# Mutating a nanobody against Piscirickettsia adenosylhomocysteine nucleosidase

The target is adenosylhomocysteine nucleosidase from Piscirickettsia: MTIAILVAMEEEVQLLKEHTTGITHEINNILFHEAKIYNQDALIVQTNIGKVNAAMATTLLIERFKPSLVINTGTAGGFHQDLTIGDIIIADKVLHNDVDVTGFGYAYGQIPGLPTHFEPDEHAKIHAEITCQQANLTYYIGTIATGDSFLSTPFLIDRAKTNINNLYAGEMEAAAVAQVCFHANVPALFIRAISDIAGTDDQEKDFSANIQTASKKYTHFISEFFKQHANPLKIKL

The starting binder, a nanobody numbered sequentially along its chain: QVQLQESGGGLVQAGGSLRLSCAVSGISIEDYVMYWYRQAPGKQRELVAIIGPGGFIRYADSAKGRFTISRDNTKNTVYLQMDNLKPEDTAVYYCNAHTIFEDYWGQGTQVTVSS

Modelled complex:
């Protein structure tokens, strides 16, 4: 049984590589690092940025490695007033913020023929919440919105806020991962650490300055999640 | 062998109380997230309450204020105290122990609330 951990960028994978075994697979420019975290088999996947890259990587992952759980993590922009850098967002909903087929009667973010949004695995989400509480990680549960644009202009930020209820985080991969997992009936969990706050001055510079702080938070989450909920030596009598 | 055994169900008048027990063997409940679910005839199974490590507790909206989940780690037993019962609470109640990879269920205990 393998848990896959998906991040988009090299900068996001650096601390996670501490868990790698040294075996790496490369398929279509996607890197799949074999790992072991608290004696649980894991696969750390560098998806590359954006929805198409994330969808390709997730499809290859499922077909070649057949994970039991997919965790998409990394950084995100914060959309709720109470958020600070490094806060964890656990998604209860994931949707595309750049899909608009409303002229044909579909909901904002809805791809025709699919649900209006995607949801994580209920049990994995509960375990993630417990993980944050036991690790003293500040967290919120809310909507993660995905699009192929960095949400830093007033227009993009206003459109997301106007159309999406309970919006907490914006990033570029989660809904693509969720959609592929939905089609494949694979359990998924979406965890992001806040690296920048939407609508603040020089948001792109803040992202660059805070990626290491955010990376420590979701990496700490991953380690604690495995320690508490996926450690085979601790779970069995 | 992991076994979950529910007990304490029965017939009760509306406004009454019942205490359900889930006796567990083969695992230590303090290391698991423990759930109560219920299923009424013709309906999907629905969450009632959760108790997990570190004192984590959650209730479904239908249970808040009337039901109390608890556990006794020395007896390896989870409880559901159900107060002010309503006919809508009539269902088979199931105990569940879950990890990311493992999913253990009891056989269920019937609760019937008469009006």
């Amino acid at each position: 049984m393998t848990i896959a951990i998906l991040v988009a960028m090299e900068e996001e994978v650096q601390l996670l590589k501490e868990h790698t075994t040294g075996i790496t697979h490369e398929i279509n420019n996607i890197l799949f690092h074999e790992a072991k975290i608290y004696n649980q088999d894991a696969l750390i996947v560098q998806t590359n940025i954006g929805k198409v890259n994330a969808a390709m990587a997730t499809t290859l992952l499922i077909e070649r490695f057949k994970p039991s759980l997919v965790i998409n993590t990394g950084t995100a922009g914060g959309f709720h007033q109470d958020l600070t850098i490094g806060d964890i967002i656990i998604a209860d909903k994931v949707l595309h913020n750049d899909v608009d087929v409303t002229g044909f009667g579909y909901a904002y973010g809805q791809i025709p023929g699919l649900p209006t949004h995607f949801e994580p695995d209920e049990h994995a989400k509960i375990h993630a919440e417990i993980t944050c509480q036991q690790a003293n990680l500040t967290y919120y549960i809310g909507t993660i919105a995905t699009g192929d644009s960095f949400l830093s202009t007033p227009f993009l930020i206003d459109r997301a806020k106007t159309n999406i209820n309970n919006l907490y985080a914006g990033e570029m991969e989660a809904a693509a991962v969720a959609q592929v997992c939905f089609h494949a009936n694979v359990p998924a969990l979406f965890i992001r650490a806040i690296s920048d706050i939407a609508g603040t001055d020089d948001q792109e510079k803040d992202f660059s300055a805070n990626i290491q702080t955010a990376s420590k938070k979701y990496t700490h989450f991953i380690s604690e999640f495995f320690k508490q909920h996926a450690n085979p030596l601790k779970i069995k009598l | 062998q992991v076994q979950l055994q529910e007990s304490g169900g029965g017939l009760v008048q509306a406004g009454g109380s019942l205490r359900l027990s889930c006796a567990v063997s083969g695992i230590s409940i303090e290391d698991y997230v423990m759930y109560w679910y219920r299923q009424a005839p013709g309906k999907q199974r629905e969450l009632v309450a959760i108790i997990g490590p570190g004192g984590f507790i959650r209730y479904a909206d239908s249970a808040k204020g009337r039901f109390t989940i608890s556990r006794d780690n020395t007896k390896n037993t989870v409880y559901l105290q159900m107060d002010n019962l309503k006919p809508e609470d009539t269902a088979v109640y199931y105990c569940n122990a879950h990890t990311i990879f493992e999913d253990y269920w009891g056989q269920g205990t019937q609760v019937t609330v008469s009006s």

Nothing here is measured at the bench; all structures and effects on binding are a model's predictions.

## Pro53 to Gly and His98 to Tyr

Are Pro53 to Gly and His98 to Tyr worth making in the binder? Probably not; binding is predicted to fall sharply.

In the parent sequence, binder Pro53 in CDR2 rests against target Ile130, and His98 in CDR3 touches and hydrogen-bonds to target His123. The candidate cannot be placed reliably on the target, so its contacts are unknown. Glycine may loosen a loop that proline stiffens, but neither mutation is tested alone.

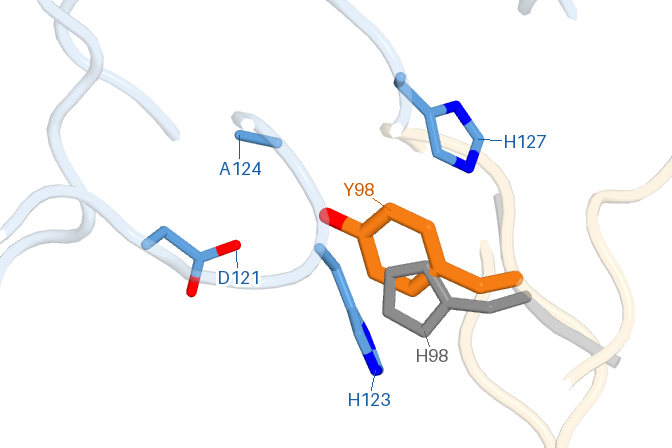
His98 to Tyr, with the old side chain gray, the new one orange, and target Asp121, His123, Ala124 and His127 blue. Here and below, any dashes link polar atoms that lie close in one sampled model; a bond that most other predictions lack is treated as absent in the text.

## Ile100 to Gln and Phe101 to Ile

Is Ile100 to Gln with Phe101 to Ile harmful or helpful to the complex? Very harmful, the model predicts.

Binder Ile100 nestles among target Ile3, Leu69, His127, Phe225 and His229, while its CDR3 neighbor Phe101 meets target Met1, Ile3, Gln40 and Ser68. No dependable bound arrangement emerges for the candidate. Burying a polar amide in a largely hydrophobic pocket is a plausible cost, though position 101 may contribute.

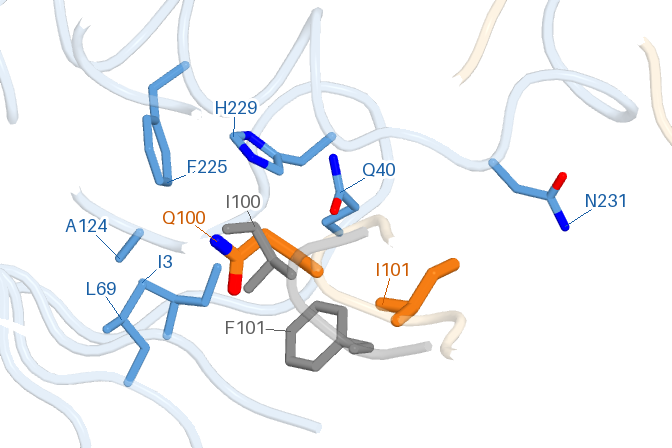
Ile100 to Gln and Phe101 to Ile, with target Ile3, Gln40, Leu69, Phe225 and His229.

## Gly26 to Ala and Pro53 to Thr

Could Gly26 to Ala and Pro53 to Thr cost the binder some of its grip? Yes, the predicted grip loosens.

Binder position 26, in CDR1, only grazes the target's tail before and after. Thr53 trades proline's contact with target Ile130 for a backbone hydrogen bond to Gln134, and binder His98 gains a bond to target His127. These apparently fail to repay what is lost, perhaps proline's rigidity.

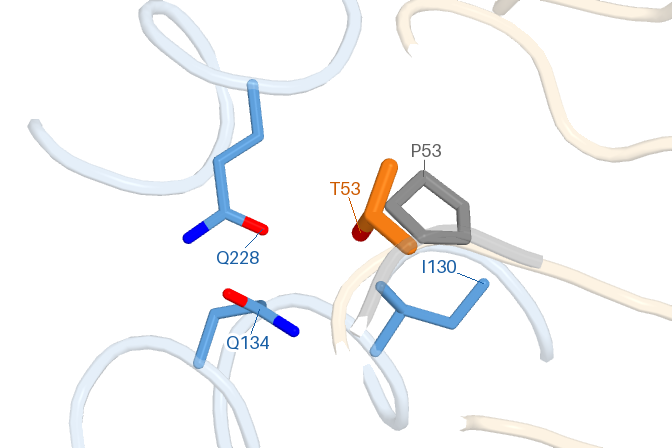
Pro53 to Thr, with target Ile130, Gln134 and Gln228.

## Tyr35 to Trp

True or false: Tyr35 to Trp would boost the binder's affinity. False; computed affinity stays about level.

Tyr35 in the binder's CDR1 leans on target His123. The larger tryptophan keeps that contact and also reaches Glu122 and Ile126 on the same helix. There seems to be room for a bigger ring but no reward, and the parent sequence stays unchanged.

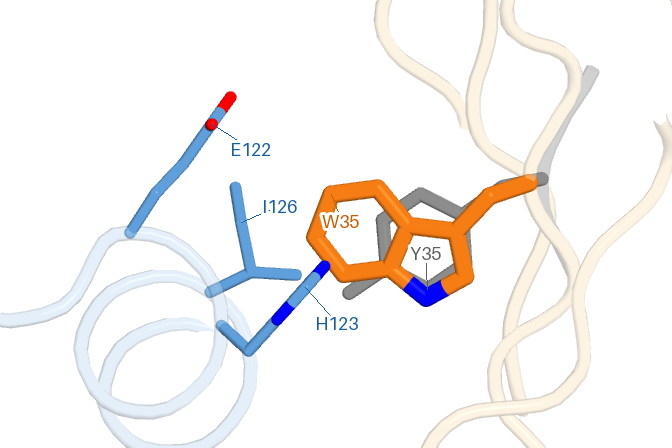
Tyr35 to Trp, with target Glu122, His123 and Ile126.

## Asp31 to Gly and Tyr35 to Phe

Would Asp31 to Gly and Tyr35 to Phe be worthwhile? Probably not; weaker binding is expected.

Binder Asp31 in CDR1 brushes target Lys234, whereas glycine brushes Pro232. Binder Phe35 keeps target His123 and adds Ile126. Other contacts form too, although binder Phe101 leaves target Ser68. The contacts do not clearly explain the decline; losing a negative charge near lysine, or losing the tyrosine hydroxyl, could matter.

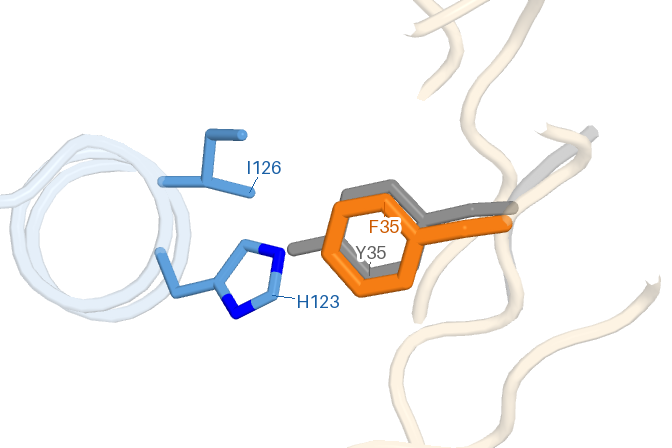
Tyr35 to Phe, with target His123 and Ile126.

## Phe101 to Val

Does Phe101 to Val harm or help the complex? It helps predicted binding, and this candidate becomes the parent sequence.

The binder's phenylalanine lies against target Met1, Ile3, Gln40 and Ser68, while valine here meets Ala230. The gain belongs to this lone mutation, yet the contacts do not explain it. A compact, branched side chain may let CDR3 settle more comfortably.

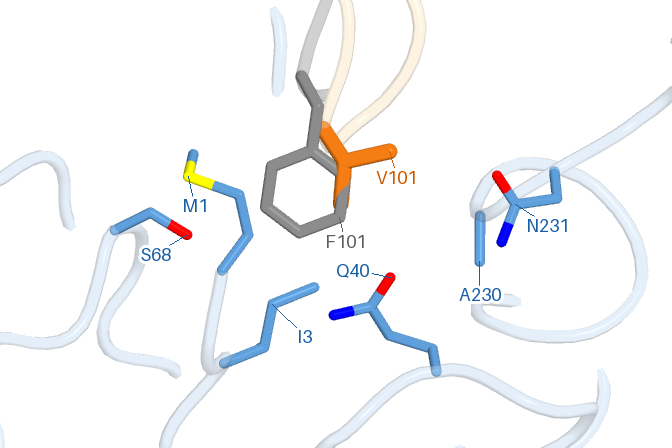
Phe101 to Val, with target Met1, Ile3, Gln40, Ser68 and Ala230.

## His98 to Tyr and Asp103 to Asn

Could His98 to Tyr and Asp103 to Asn weaken the binder's hold? No, the modelled hold tightens, and both mutations join the parent sequence.

Tyr98 stays against target His123 without histidine's hydrogen bond. Asn103, also in CDR3, lightly touches that residue, where aspartate has no lasting partner. In the binder's framework, Tyr37 gains a hydrogen bond to target Glu122 and Leu47 settles against it. Binder Tyr35 also reaches target Ile126.

In exchange, binder Val33 and Pro53 leave target His127 and Ile130, and binder Ile100 loses a backbone bond to target His229. Closer seating around Glu122 may outweigh these losses, but neither mutation can take sole credit.

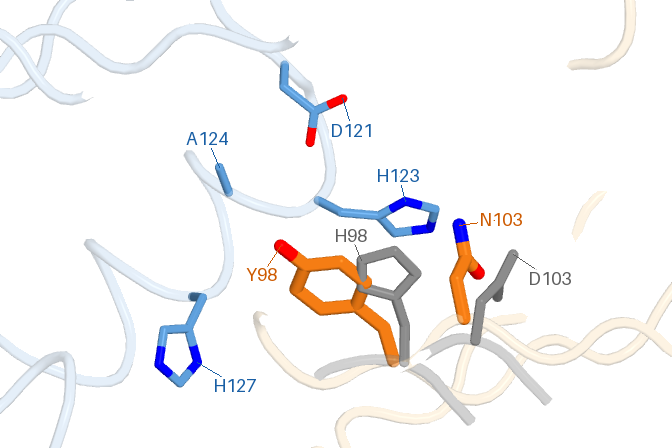
His98 to Tyr and Asp103 to Asn, with target Asp121, His123, Ala124 and His127.

## Thr99 to Ser and Ile100 to Tyr

True or false: Thr99 to Ser with Ile100 to Tyr would raise affinity. False; predicted affinity drops steeply.

Binder Thr99 presses on target His229, which serine only skims. Tyr100 gains a hydrogen bond to target Gln40 but loses isoleucine's contacts with His127 and Phe226. Together with the glutamine candidate, this suggests that the pocket prefers a compact nonpolar residue, although both candidates carry a second mutation.

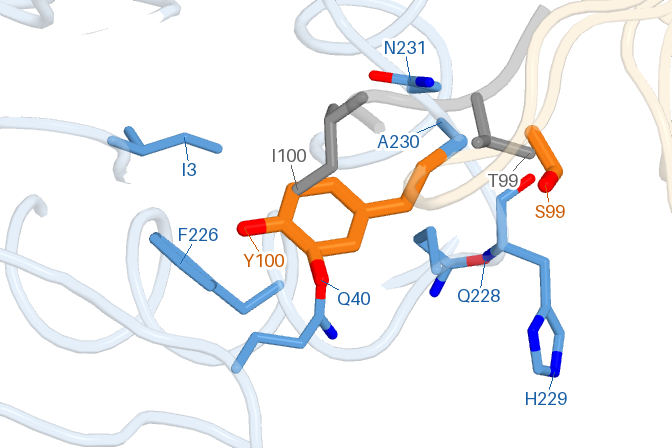
Thr99 to Ser and Ile100 to Tyr, with target Ile3, Gln40, Phe226 and His229.

## Tyr98 to His and Tyr104 to Val

Is it worth making Tyr98 to His and Tyr104 to Val? Probably not; a large loss of binding is predicted.

The restored His98 still meets target His123 and adds a hydrogen bond to His127. Binder Tyr104 in CDR3 has no stable target contact, and valine merely grazes target Leu233. Meanwhile binder Tyr37 and Leu47 release target Glu122, and binder Asn96 loses its bond to target His123. This fits a role for Tyr98 in seating the binder, though Tyr104 might also support the loop.

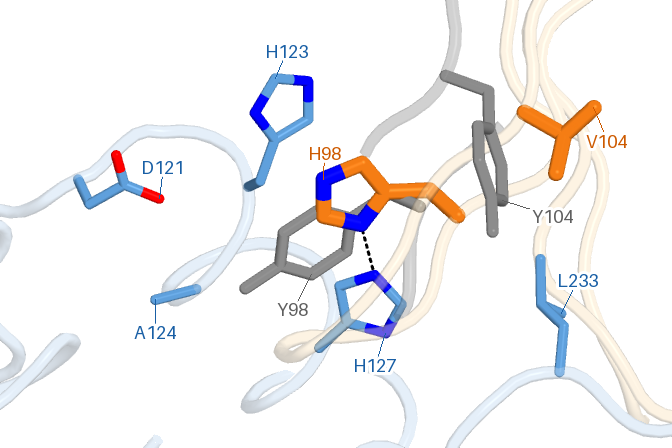
Tyr98 to His and Tyr104 to Val, with target His123, His127 and Leu233.

## Phe56 to Leu and Glu102 to Leu

Are Phe56 to Leu and Glu102 to Leu harmful or helpful? Strongly harmful, by prediction.

Phe56 in the binder's CDR2 spans target Ile126, Glu129, Ile130 and Gln133, whereas leucine retains only Ile130. In CDR3, Leu102 replaces glutamate's faint touch on target Pro232 with packing against Ile235. That new contact probably cannot compensate for losing a broad ring across the helix.

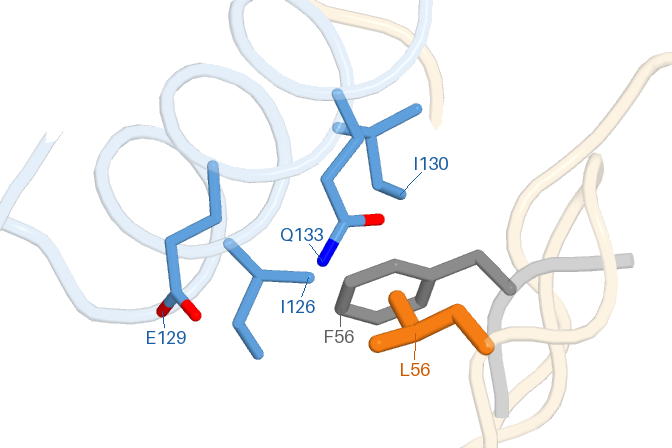
Phe56 to Leu, with target Ile126, Glu129, Ile130 and Gln133.

## Ile50 to Asn and Phe56 to Ile

Might Ile50 to Asn and Phe56 to Ile cost the binder some grip? Yes, the computed grip loosens greatly.

Binder Asn50 in CDR2 still touches target Ile126, but sets a polar amide against hydrocarbon. Binder Ile56 meets target Ile130, Gln133 and Gln134, giving up Ile126 and Glu129. Either mutation could spoil the hydrophobic cover over Ile126.

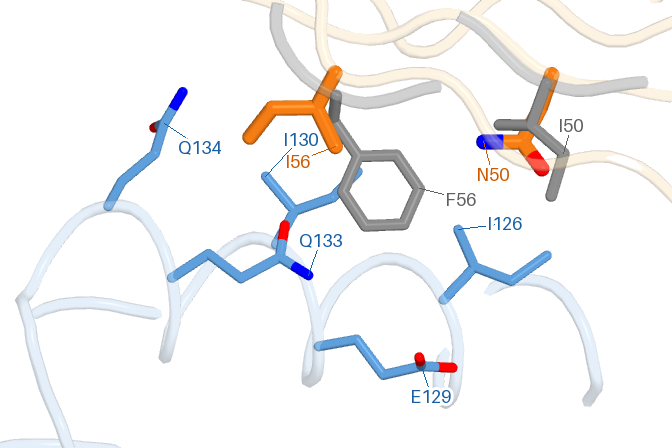
Ile50 to Asn and Phe56 to Ile, with target Ile126, Glu129, Ile130, Gln133 and Gln134.

## Tyr32 to Phe and Glu102 to Gly

True or false: Tyr32 to Phe with Glu102 to Gly would improve affinity. False; modelled affinity goes down.

Either ring at binder position 32, in CDR1, rests on target Pro232, while Gly102 loses glutamate's light contact there. Farther away, binder Tyr37 and Leu47 part from target Glu122. A more flexible CDR3 might be responsible, but the missing hydroxyl cannot be excluded.

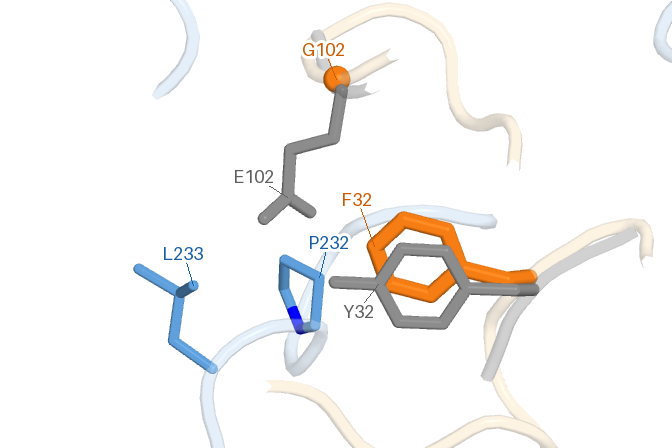
Tyr32 to Phe and Glu102 to Gly, with target Pro232 and Leu233.

## Asn96 to Ser and Glu102 to Leu

Are Asn96 to Ser and Glu102 to Leu worth adopting? Probably not; binding is expected to weaken.

Binder Asn96 in CDR3 hydrogen-bonds to target His123, which the shorter serine seems unable to reach. Leu102 skims target Ile235 instead of Pro232. The binder shifts position and loses its contacts with target Glu122. The missing Asn96 bond is a plausible cause, though it is not isolated.

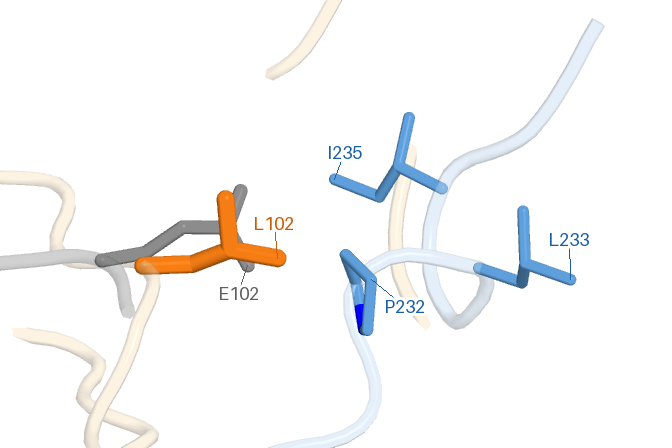
Glu102 to Leu, with target Pro232, Leu233 and Ile235.

## Phe56 to Ile

Is Phe56 to Ile alone harmful or helpful to the complex? Harmful, with a large predicted loss of binding.

Isoleucine keeps target Ile130 but lets go of Ile126, Glu129 and Gln133. A new backbone hydrogen bond between binder Pro53 and target Gln134 does not rescue it. Hydrophobicity alone appears insufficient here; the flat ring's reach probably matters, consistent with both earlier candidates at this position.

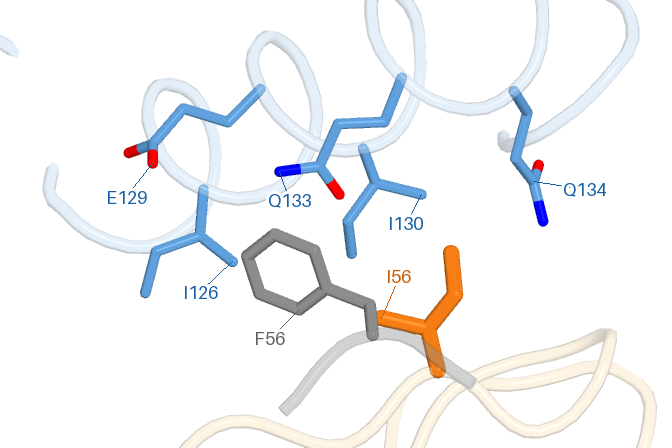
Phe56 to Ile, with target Ile126, Glu129, Ile130, Gln133 and Gln134.

## What the target asks of a binder

The best design carries His98 to Tyr, Phe101 to Val and Asp103 to Asn. It is predicted to bind far better than the start, with a confidently modelled interface.

Its sequence: QVQLQESGGGLVQAGGSLRLSCAVSGISIEDYVMYWYRQAPGKQRELVAIIGPGGFIRYADSAKGRFTISRDNTKNTVYLQMDNLKPEDTAVYYCNAYTIVENYWGQGTQVTVSS

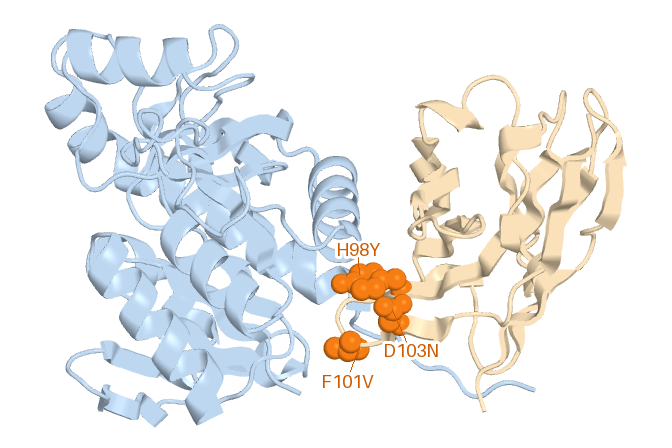
The whole final complex, with the target pale blue, the binder pale orange and the mutated side chains as orange spheres.

The predictions favor nonpolar cover over target Ile126 and Ile130, supplied by binder Val33, Ile50 and, on the clearest evidence, aromatic Phe56. Around target Glu122 and His123, they favor hydrogen bonds from binder Tyr37 and Asn96, with packing from Leu47, Tyr98 and either tyrosine or tryptophan at position 35.

In CDR3, they favor aliphatic Ile100 in the pocket of target Ile3, His127, Phe225, Phe226 and His229. Beside it they prefer the compact Val101, which in the final model meets target Met1 and Gln40. Salt bridges also join binder Arg58 to target Glu129 and binder Asp31 to target Lys234.

The predictions argue against replacing the ring at binder position 56 with a branched chain. Less certainly, since these mutations come in pairs, they disfavor polar groups at 50 or 100, shortening Asn96, replacing Pro53 and introducing glycine into the loops. An added contact or hydrogen bond does not by itself promise better predicted binding.